Nanobody interface edits against a Bartonella type IV secretion system protein

Target, a type IV secretion system protein from an unclassified Bartonella: MRNWLIGARTVYVDMRAEQDLINQTYSMTLPQSPAYRMLVEYHQQNDPYSRSANETVEVQVNAVIAISDDTWQIEWTETTRARTGAVNETKLWQATATVILATPKTEQQMMSNPIGLFVKQFAWTPRL

Starting nanobody, numbered sequentially along the chain: QVQLQESGGGLVQAGGSLRLSCAASGRTSGIQAMGWFRQAPGKEREFVAAILWFTGTTNYADSVKGRFTISRDNAKNTVYLQMNSLKPEDTAVYYCAAEGRESARTGRYYWGQGTQVTVSS

In silico complex, binder last:
């Protein structure tokens, strides 16, 4: 869960490092699921490669809490910095995610998600 | 850092049983999942079983389902693999892995050194 979130929300200056984070998050997201569709839509609307021209986003995960057998709550802090390094914003976030444990089927899934933890549904929101 | 140490491997006759252990030490508070993998000579490493640390939810490869059981002992930071009805095809080095607190950038998992399981006919 922690690694899935960091890959989804981090904005890095290095384009290859950013692509690796994005690829890791999608390898932990269940194909053809609501979570997969929401991530694709989020990244289309909030393209990290366009954002990295003006800012970086650092993610610090504060808590990962199992609410039930298949539902997790995640809390994290995002620090948005200008390219100069100045902090523009620090914001608290939370998410609820539903997961399934499944056998990794592809070499990419084995390398990036050998345990086979997949997100099938999620919702995230800023905290006050 | 998390260190993983496997034990319990050995030589057993077909139809026999073994129990593997994987003890985690170091900064174990960040462990969210653990699993077992195996690699036979000349083959790629394959998934065997995994367990979620907090919920205890399990998953098994089809080839071991019904024969192998993964379990955990939270107090000992240890995961187990009970291996029953062993077949010569189960012969491999068995590895334990854990998902740790590493940065998502590296995608890094913690791995043990492996323990040999040999099943003779």

All structures and binding changes described here were computed predictions, not measurements.

1. F54E/R101L/S103Y was predicted to strengthen binding over the starting nanobody. In CDR3, Ser103 had only grazed target Asn3, whereas the larger Tyr103 hydrogen-bonded to that residue's backbone and lay against target Asn3, Ile6, Leu21 and Gln24. Binder Leu101 rested on target Arg2, where Arg101 had made a backbone hydrogen bond, and removing a positive charge there may have helped. In CDR2, Glu54 met target Trp72 in place of the contact between Phe54 and target Ala66. The pose also shifted, so no single edit could be credited. All three were carried forward in the best design so far.

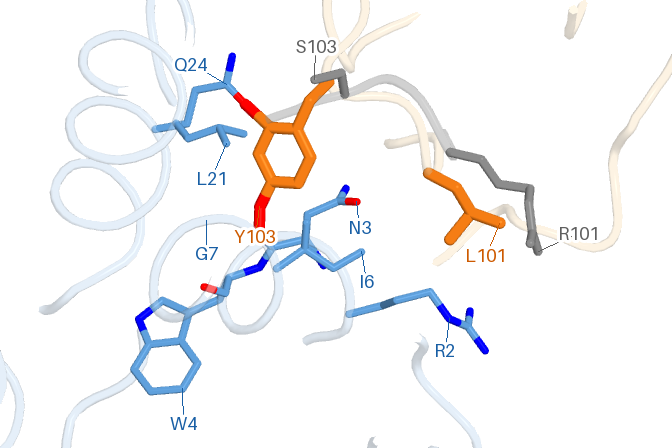
S103Y and R101L are shown near target Arg2, Asn3, Ile6, Leu21 and Gln24, with the old binder laid onto the new pose, old side chains gray, new ones orange and target residues blue. These views use one predicted model apiece and draw its polar contacts as dashes; the discussion ignores those that don't recur across predictions.

2. With Y109T, computed binding went down sharply. Tyr109 in CDR3 had hydrogen-bonded to target Asn113 and covered the loop formed by Asn113, Pro114 and Ile115. Threonine kept only the contact with target Pro114. Although it also carries a hydroxyl, it probably lacked the reach and the flat ring needed to span this loop.

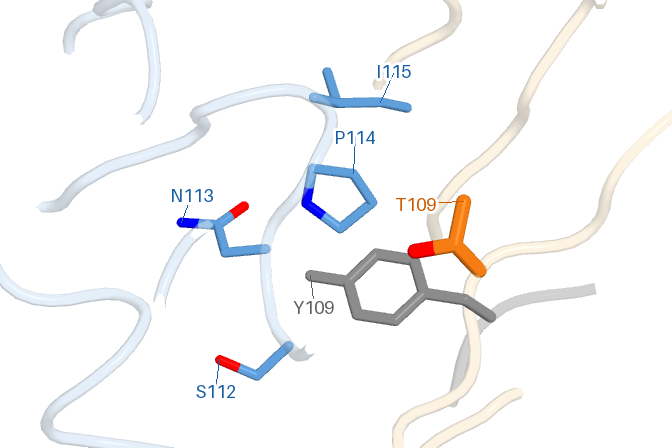
Y109T is shown beside target Ser112, Asn113, Pro114 and Ile115.

3. The G35L mutant ranked far lower than the best design so far. Gly35 in CDR1 had been in marginal contact with target Ile115, and with leucine there the nanobody could not be placed reliably on the target. There may have been no room for a bulky side chain, though there were no dependable new contacts to confirm this.

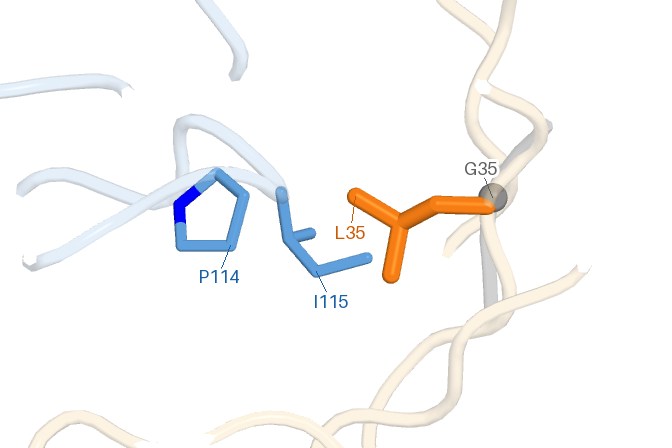
G35L is shown near target Pro114 and Ile115, with the mutant laid onto the earlier design's pose.

4. Predicted affinity was much lower for L52F. Leu52 in CDR2 had nestled against target Leu101 and Leu117, two nonpolar strand residues, while the phenylalanine mutant gave no trustworthy binding arrangement. Since both side chains are hydrophobic, the likelier problem was the size and shape of the rigid ring.

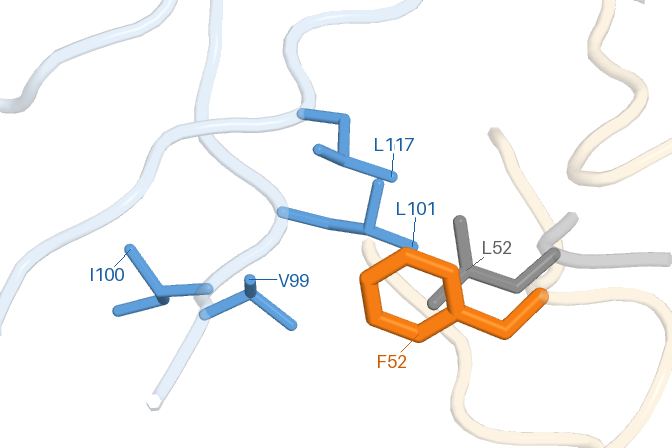
L52F is shown with target Val99, Ile100, Leu101 and Leu117.

5. Y109S was predicted to weaken binding greatly. It removed the CDR3 ring that had lain across target Asn113, Pro114 and Ile115, and the nanobody's position became uncertain. Together with the threonine mutant, this suggested that a small hydroxyl-bearing side chain could not stand in for tyrosine.

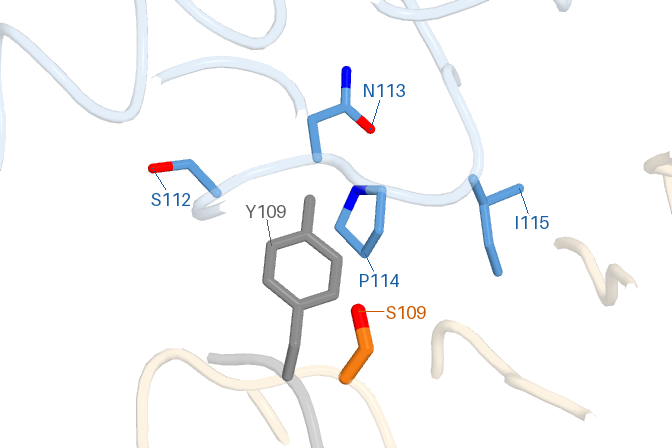
Y109S is shown next to the target segment from Ser112 to Ile115.

6. L101F left computed binding about the same. Binder Leu101 in CDR3 had leaned on target Arg2, and phenylalanine kept that contact while also reaching target Ile6. The position apparently had space for a ring, but the added nonpolar contact brought no clear benefit, so leucine stayed.

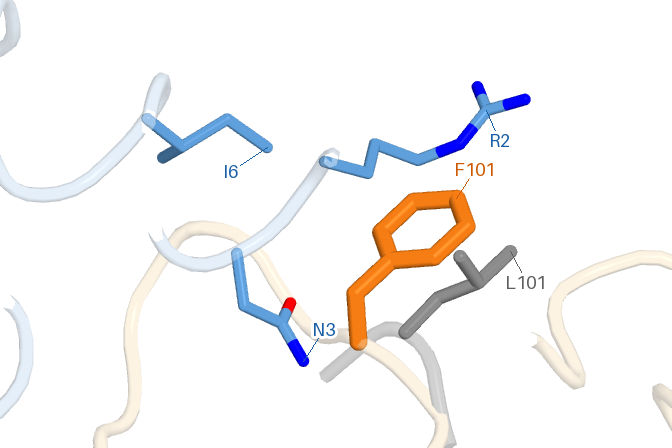
L101F is shown with target Arg2, Asn3 and Ile6.

7. Y103L ranked about level with the best design so far. Tyr103 in CDR3 had hydrogen-bonded to the backbone of target Asn3 and touched target Ile6, Leu21 and Gln24, whereas leucine made no consistent contact. The contacts did not explain why this loss cost so little, and the result cautioned against attributing the first mutant's gain to tyrosine. Tyr103 was retained.

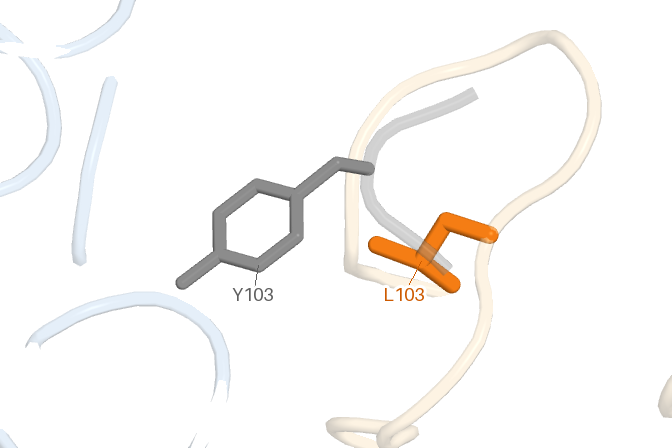
Y103L is shown with the old binder laid onto the new pose and no target residue near enough to be drawn.

8. N59E/L101T/Y103F lowered predicted affinity. In CDR2, Glu59 preserved asparagine's hydrogen bond to target Thr103 and its contact with target Leu101, and added target Ala102. In CDR3, Thr101 sat against target Asn3 instead of Arg2, while Phe103 lost the hydrogen bond to the Asn3 backbone and only brushed target Ile6, Tyr12 and Leu21. Looser CDR3 packing or the new charge could have been responsible, but the edits were not separated.

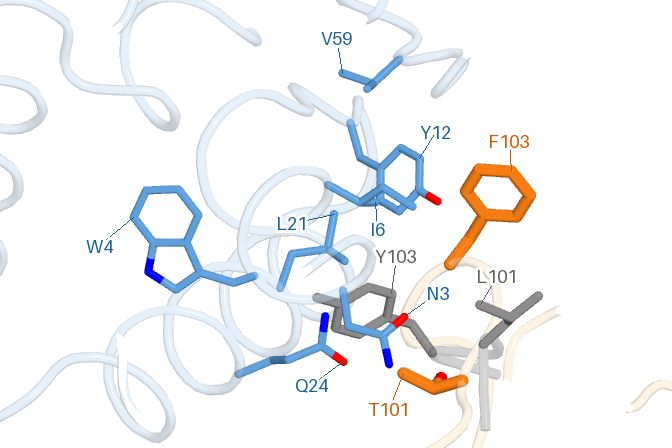
Y103F and L101T are shown among target residues including Asn3, Ile6, Tyr12, Leu21 and Gln24.

9. For A33D/E99K/R108L, computed binding fell steeply. Binder Ala33 in CDR1 and Glu99 in CDR3 had both lain at the edge of target Ile115. Arg108 in CDR3 had contacted target Asn3 and Met28 and hydrogen-bonded to target Ser27 and the Ser112 backbone. No reliable complex emerged for the mutant. Placing new charges near nonpolar residues and removing arginine's hydrogen bonds were both plausible causes.

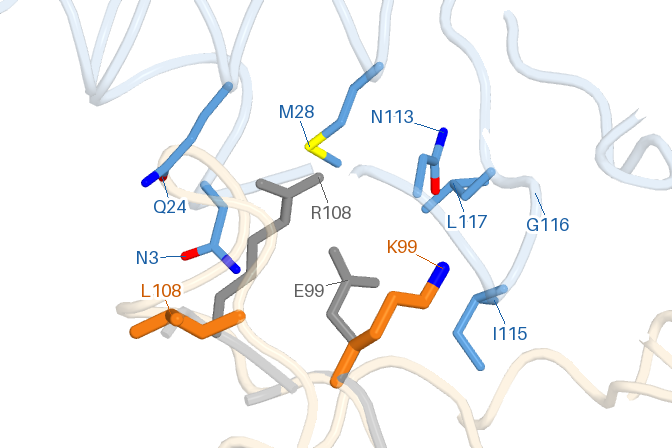
R108L and E99K are shown near target Asn3, Gln24, Met28, Asn113 and Ile115, with the mutant laid onto the earlier design's pose.

10. With Q32E, computed binding went up. Gln32 in CDR1 had scarcely reached target Met1 and Arg2. Glutamate hydrogen-bonded to the backbone of both, packed against Met1 and formed a salt bridge with Arg2. It is nearly the same size as glutamine, so the gain probably came from a negative charge suited to the target's positively charged amino end. The edit joined the best design so far.

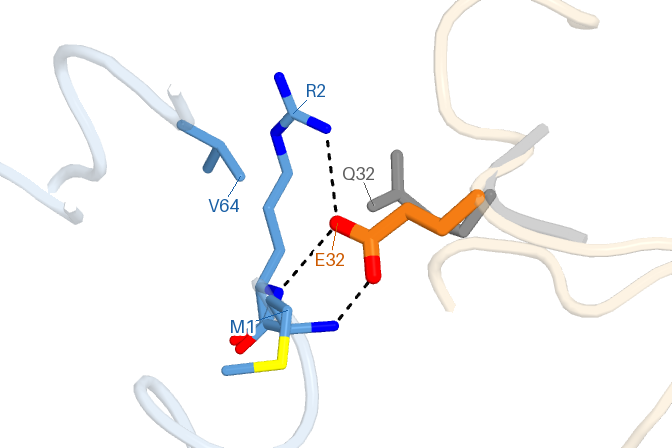
Q32E is shown with target Met1, Arg2 and Val64.

11. E32R was predicted to weaken binding. Binder Arg32 gave up glutamate's interactions with target Met1 and Arg2 and settled against target Ala66 and Trp72. The pose shifted, and binder Tyr109 lost its hydrogen bond to target Asn113. Reversing the charge likely removed the attraction that had held CDR1 near the start of the target chain.

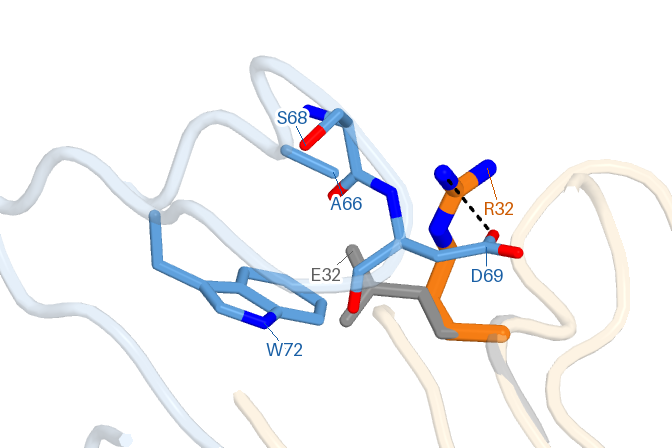
E32R is shown near target Ala66, Ser68, Asp69 and Trp72, with the old binder laid onto the new pose.

12. The E32Y mutant ranked lower. In an altered pose, binder Tyr32 hydrogen-bonded to target Trp72 and the Asp69 backbone and lay against target Trp72 and Leu117, while binder Glu54 lost its own contact with Trp72. These new interactions apparently did not replace those at target Met1 and Arg2. Glutamate, which had outranked glutamine, arginine and tyrosine, was kept.

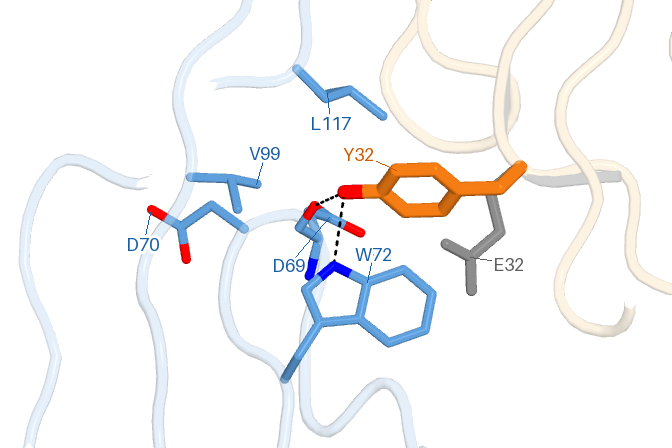
E32Y is shown near target Asp69, Trp72 and Leu117, with the old binder laid onto the new pose.

13. Predicted affinity was far lower with A33L/R105K/Y109S. Leu33 in CDR1 reached target Ile115 and Leu117 more fully than alanine had, but Ser109 in CDR3 retained only a glancing contact with target Pro114. Binder Lys105 had no steady partner, where arginine had just reached target Asp20. The pose moved, separating framework Phe37 from target Met110 and framework Phe47 from target Pro104. Y109S had been very costly alone and might have sufficed to explain the drop, although the other edits could have contributed.

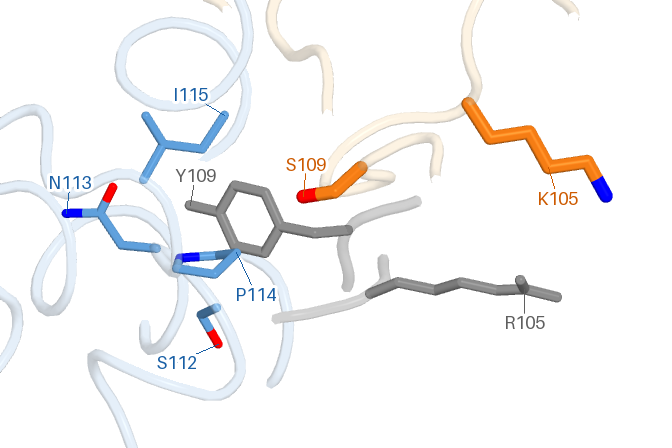
Y109S and R105K are shown with target Ser112, Asn113, Pro114 and Ile115.

14. E99L raised predicted affinity. Like the glutamate before it, Leu99 in CDR3 only skirted target Asn3, Met28, Ile115 and Leu117, so its direct contacts did not explain the gain. Removing a charge from these largely nonpolar surroundings may have lowered the cost of excluding water. Elsewhere, binder Ala33 closed against target Ile115, and binder Glu32 lost its salt bridge with target Arg2 while gaining hydrogen bonds to target Asn3. This mutant became the best design so far.

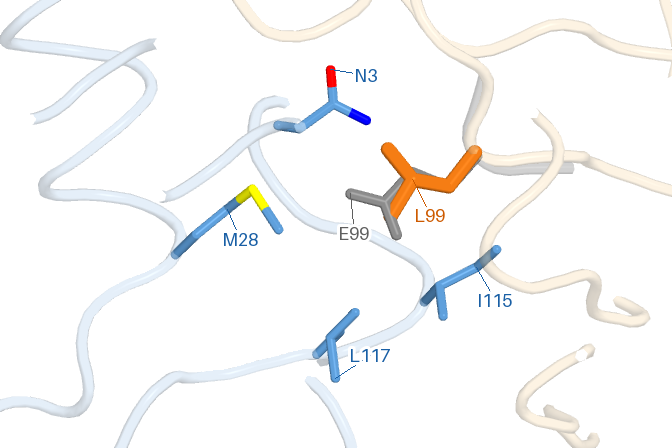
E99L is shown among target Asn3, Met28, Ile115 and Leu117.

15. L99R sent computed binding far down. Binder Arg99 made firmer contact with target Met28 than leucine had, but binder Glu32 lost its packing against target Met1 and Arg2 and its hydrogen bond to the Arg2 backbone. With both glutamate and arginine ranking below leucine, the site appeared to prefer an uncharged, nonpolar side chain.

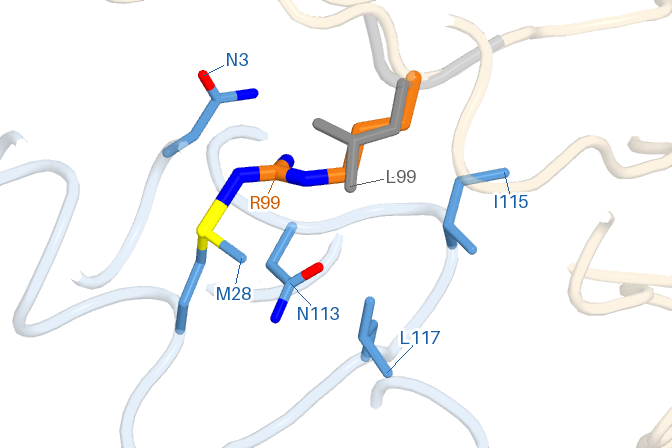
L99R is shown with target Asn3, Met28, Asn113, Ile115 and Leu117.

16. A97V was predicted to weaken binding. Ala97, at the base of CDR3, had lightly touched target Ile115, and valine added only a faint contact with target Pro114. Framework Phe37 came away from target Ile115, and binder Tyr103 lost a backbone hydrogen bond to target Asn3. The branched side chain may have disturbed neighboring packing, outweighing any relief as framework Glu44 moved away from the like-charged target Glu107.

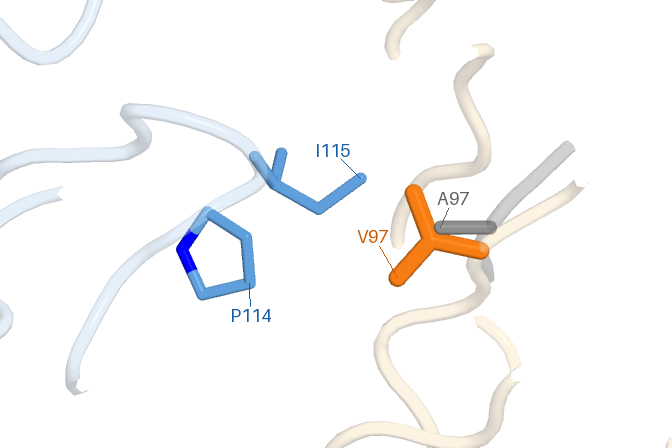
A97V is shown beside target Pro114 and Ile115.

17. A33L on its own ranked far lower. Ala33 in CDR1 had fitted against target Ile115, and the leucine mutant had no dependable placement on the target. Leucine had reached target Ile115 and Leu117 in mutant 13, but only in a shifted pose that also ranked far lower. Both results were consistent with a space suited to a methyl group.

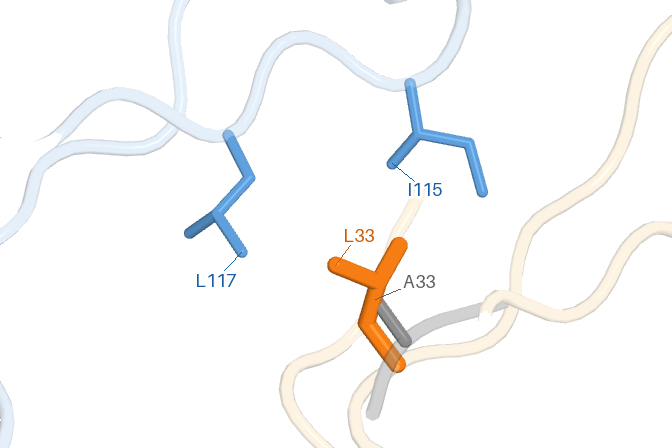
A33L is shown next to target Ile115 and Leu117.

18. Predicted affinity was essentially unchanged by T58E. Threonine and glutamate at this CDR2 position each made only passing contact with target Leu101, suggesting a peripheral site where charge mattered little. The edit was not carried forward.

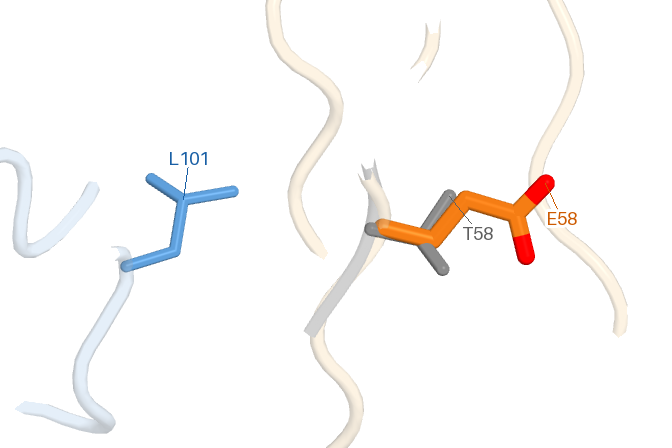
T58E is shown near target Leu101.

The best design overall was mutant 14, which carried Q32E/F54E/E99L/R101L/S103Y. It ranked far higher than the starting nanobody, and its interface was predicted with confidence.

Final nanobody: QVQLQESGGGLVQAGGSLRLSCAASGRTSGIEAMGWFRQAPGKEREFVAAILWETGTTNYADSVKGRFTISRDNAKNTVYLQMNSLKPEDTAVYYCAALGLEYARTGRYYWGQGTQVTVSS

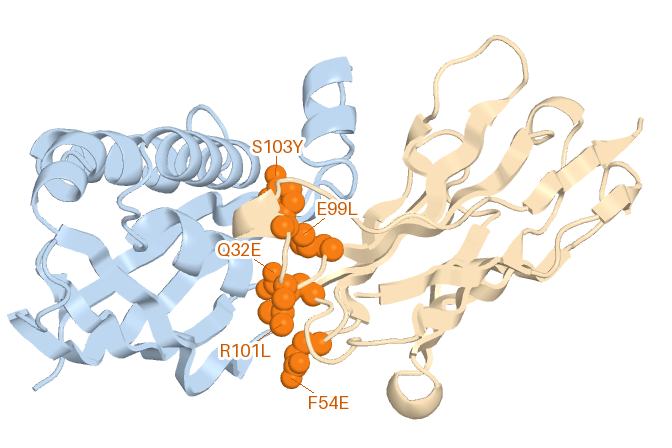
The whole final complex is shown with the target pale blue, the binder pale orange and the side chains that differ from the start as orange spheres.

The predictions favored a close, largely nonpolar fit around target Pro114, Ile115, Leu117 and Leu101. Binder Tyr109 supplied a ring and a hydrogen bond at the target's Asn113 to Ile115 loop, and neither threonine nor serine replaced it. Leucine was preferred to phenylalanine at binder position 52 and to either charge at position 99, while binder Ala33, Gly35 and Ala97 did best left small. Framework Phe37 and Trp111 also met target Pro114, and framework Phe47 met target Thr103 and Pro104, although these aromatic residues were never edited.

At the target's amino end, the predictions favored glutamate at binder position 32, hydrogen-bonding to target Met1, Arg2 and Asn3. Nearby CDR3 positions were more permissive, accepting leucine or phenylalanine at 101 and tyrosine or leucine at 103, and CDR2 position 58 tolerated a negative charge. The changes to avoid for predicted binding were shrinking binder Tyr109, adding bulk at binder positions 33, 35, 52 or 97, putting a charge at 99, and giving up the acidic side chain at 32.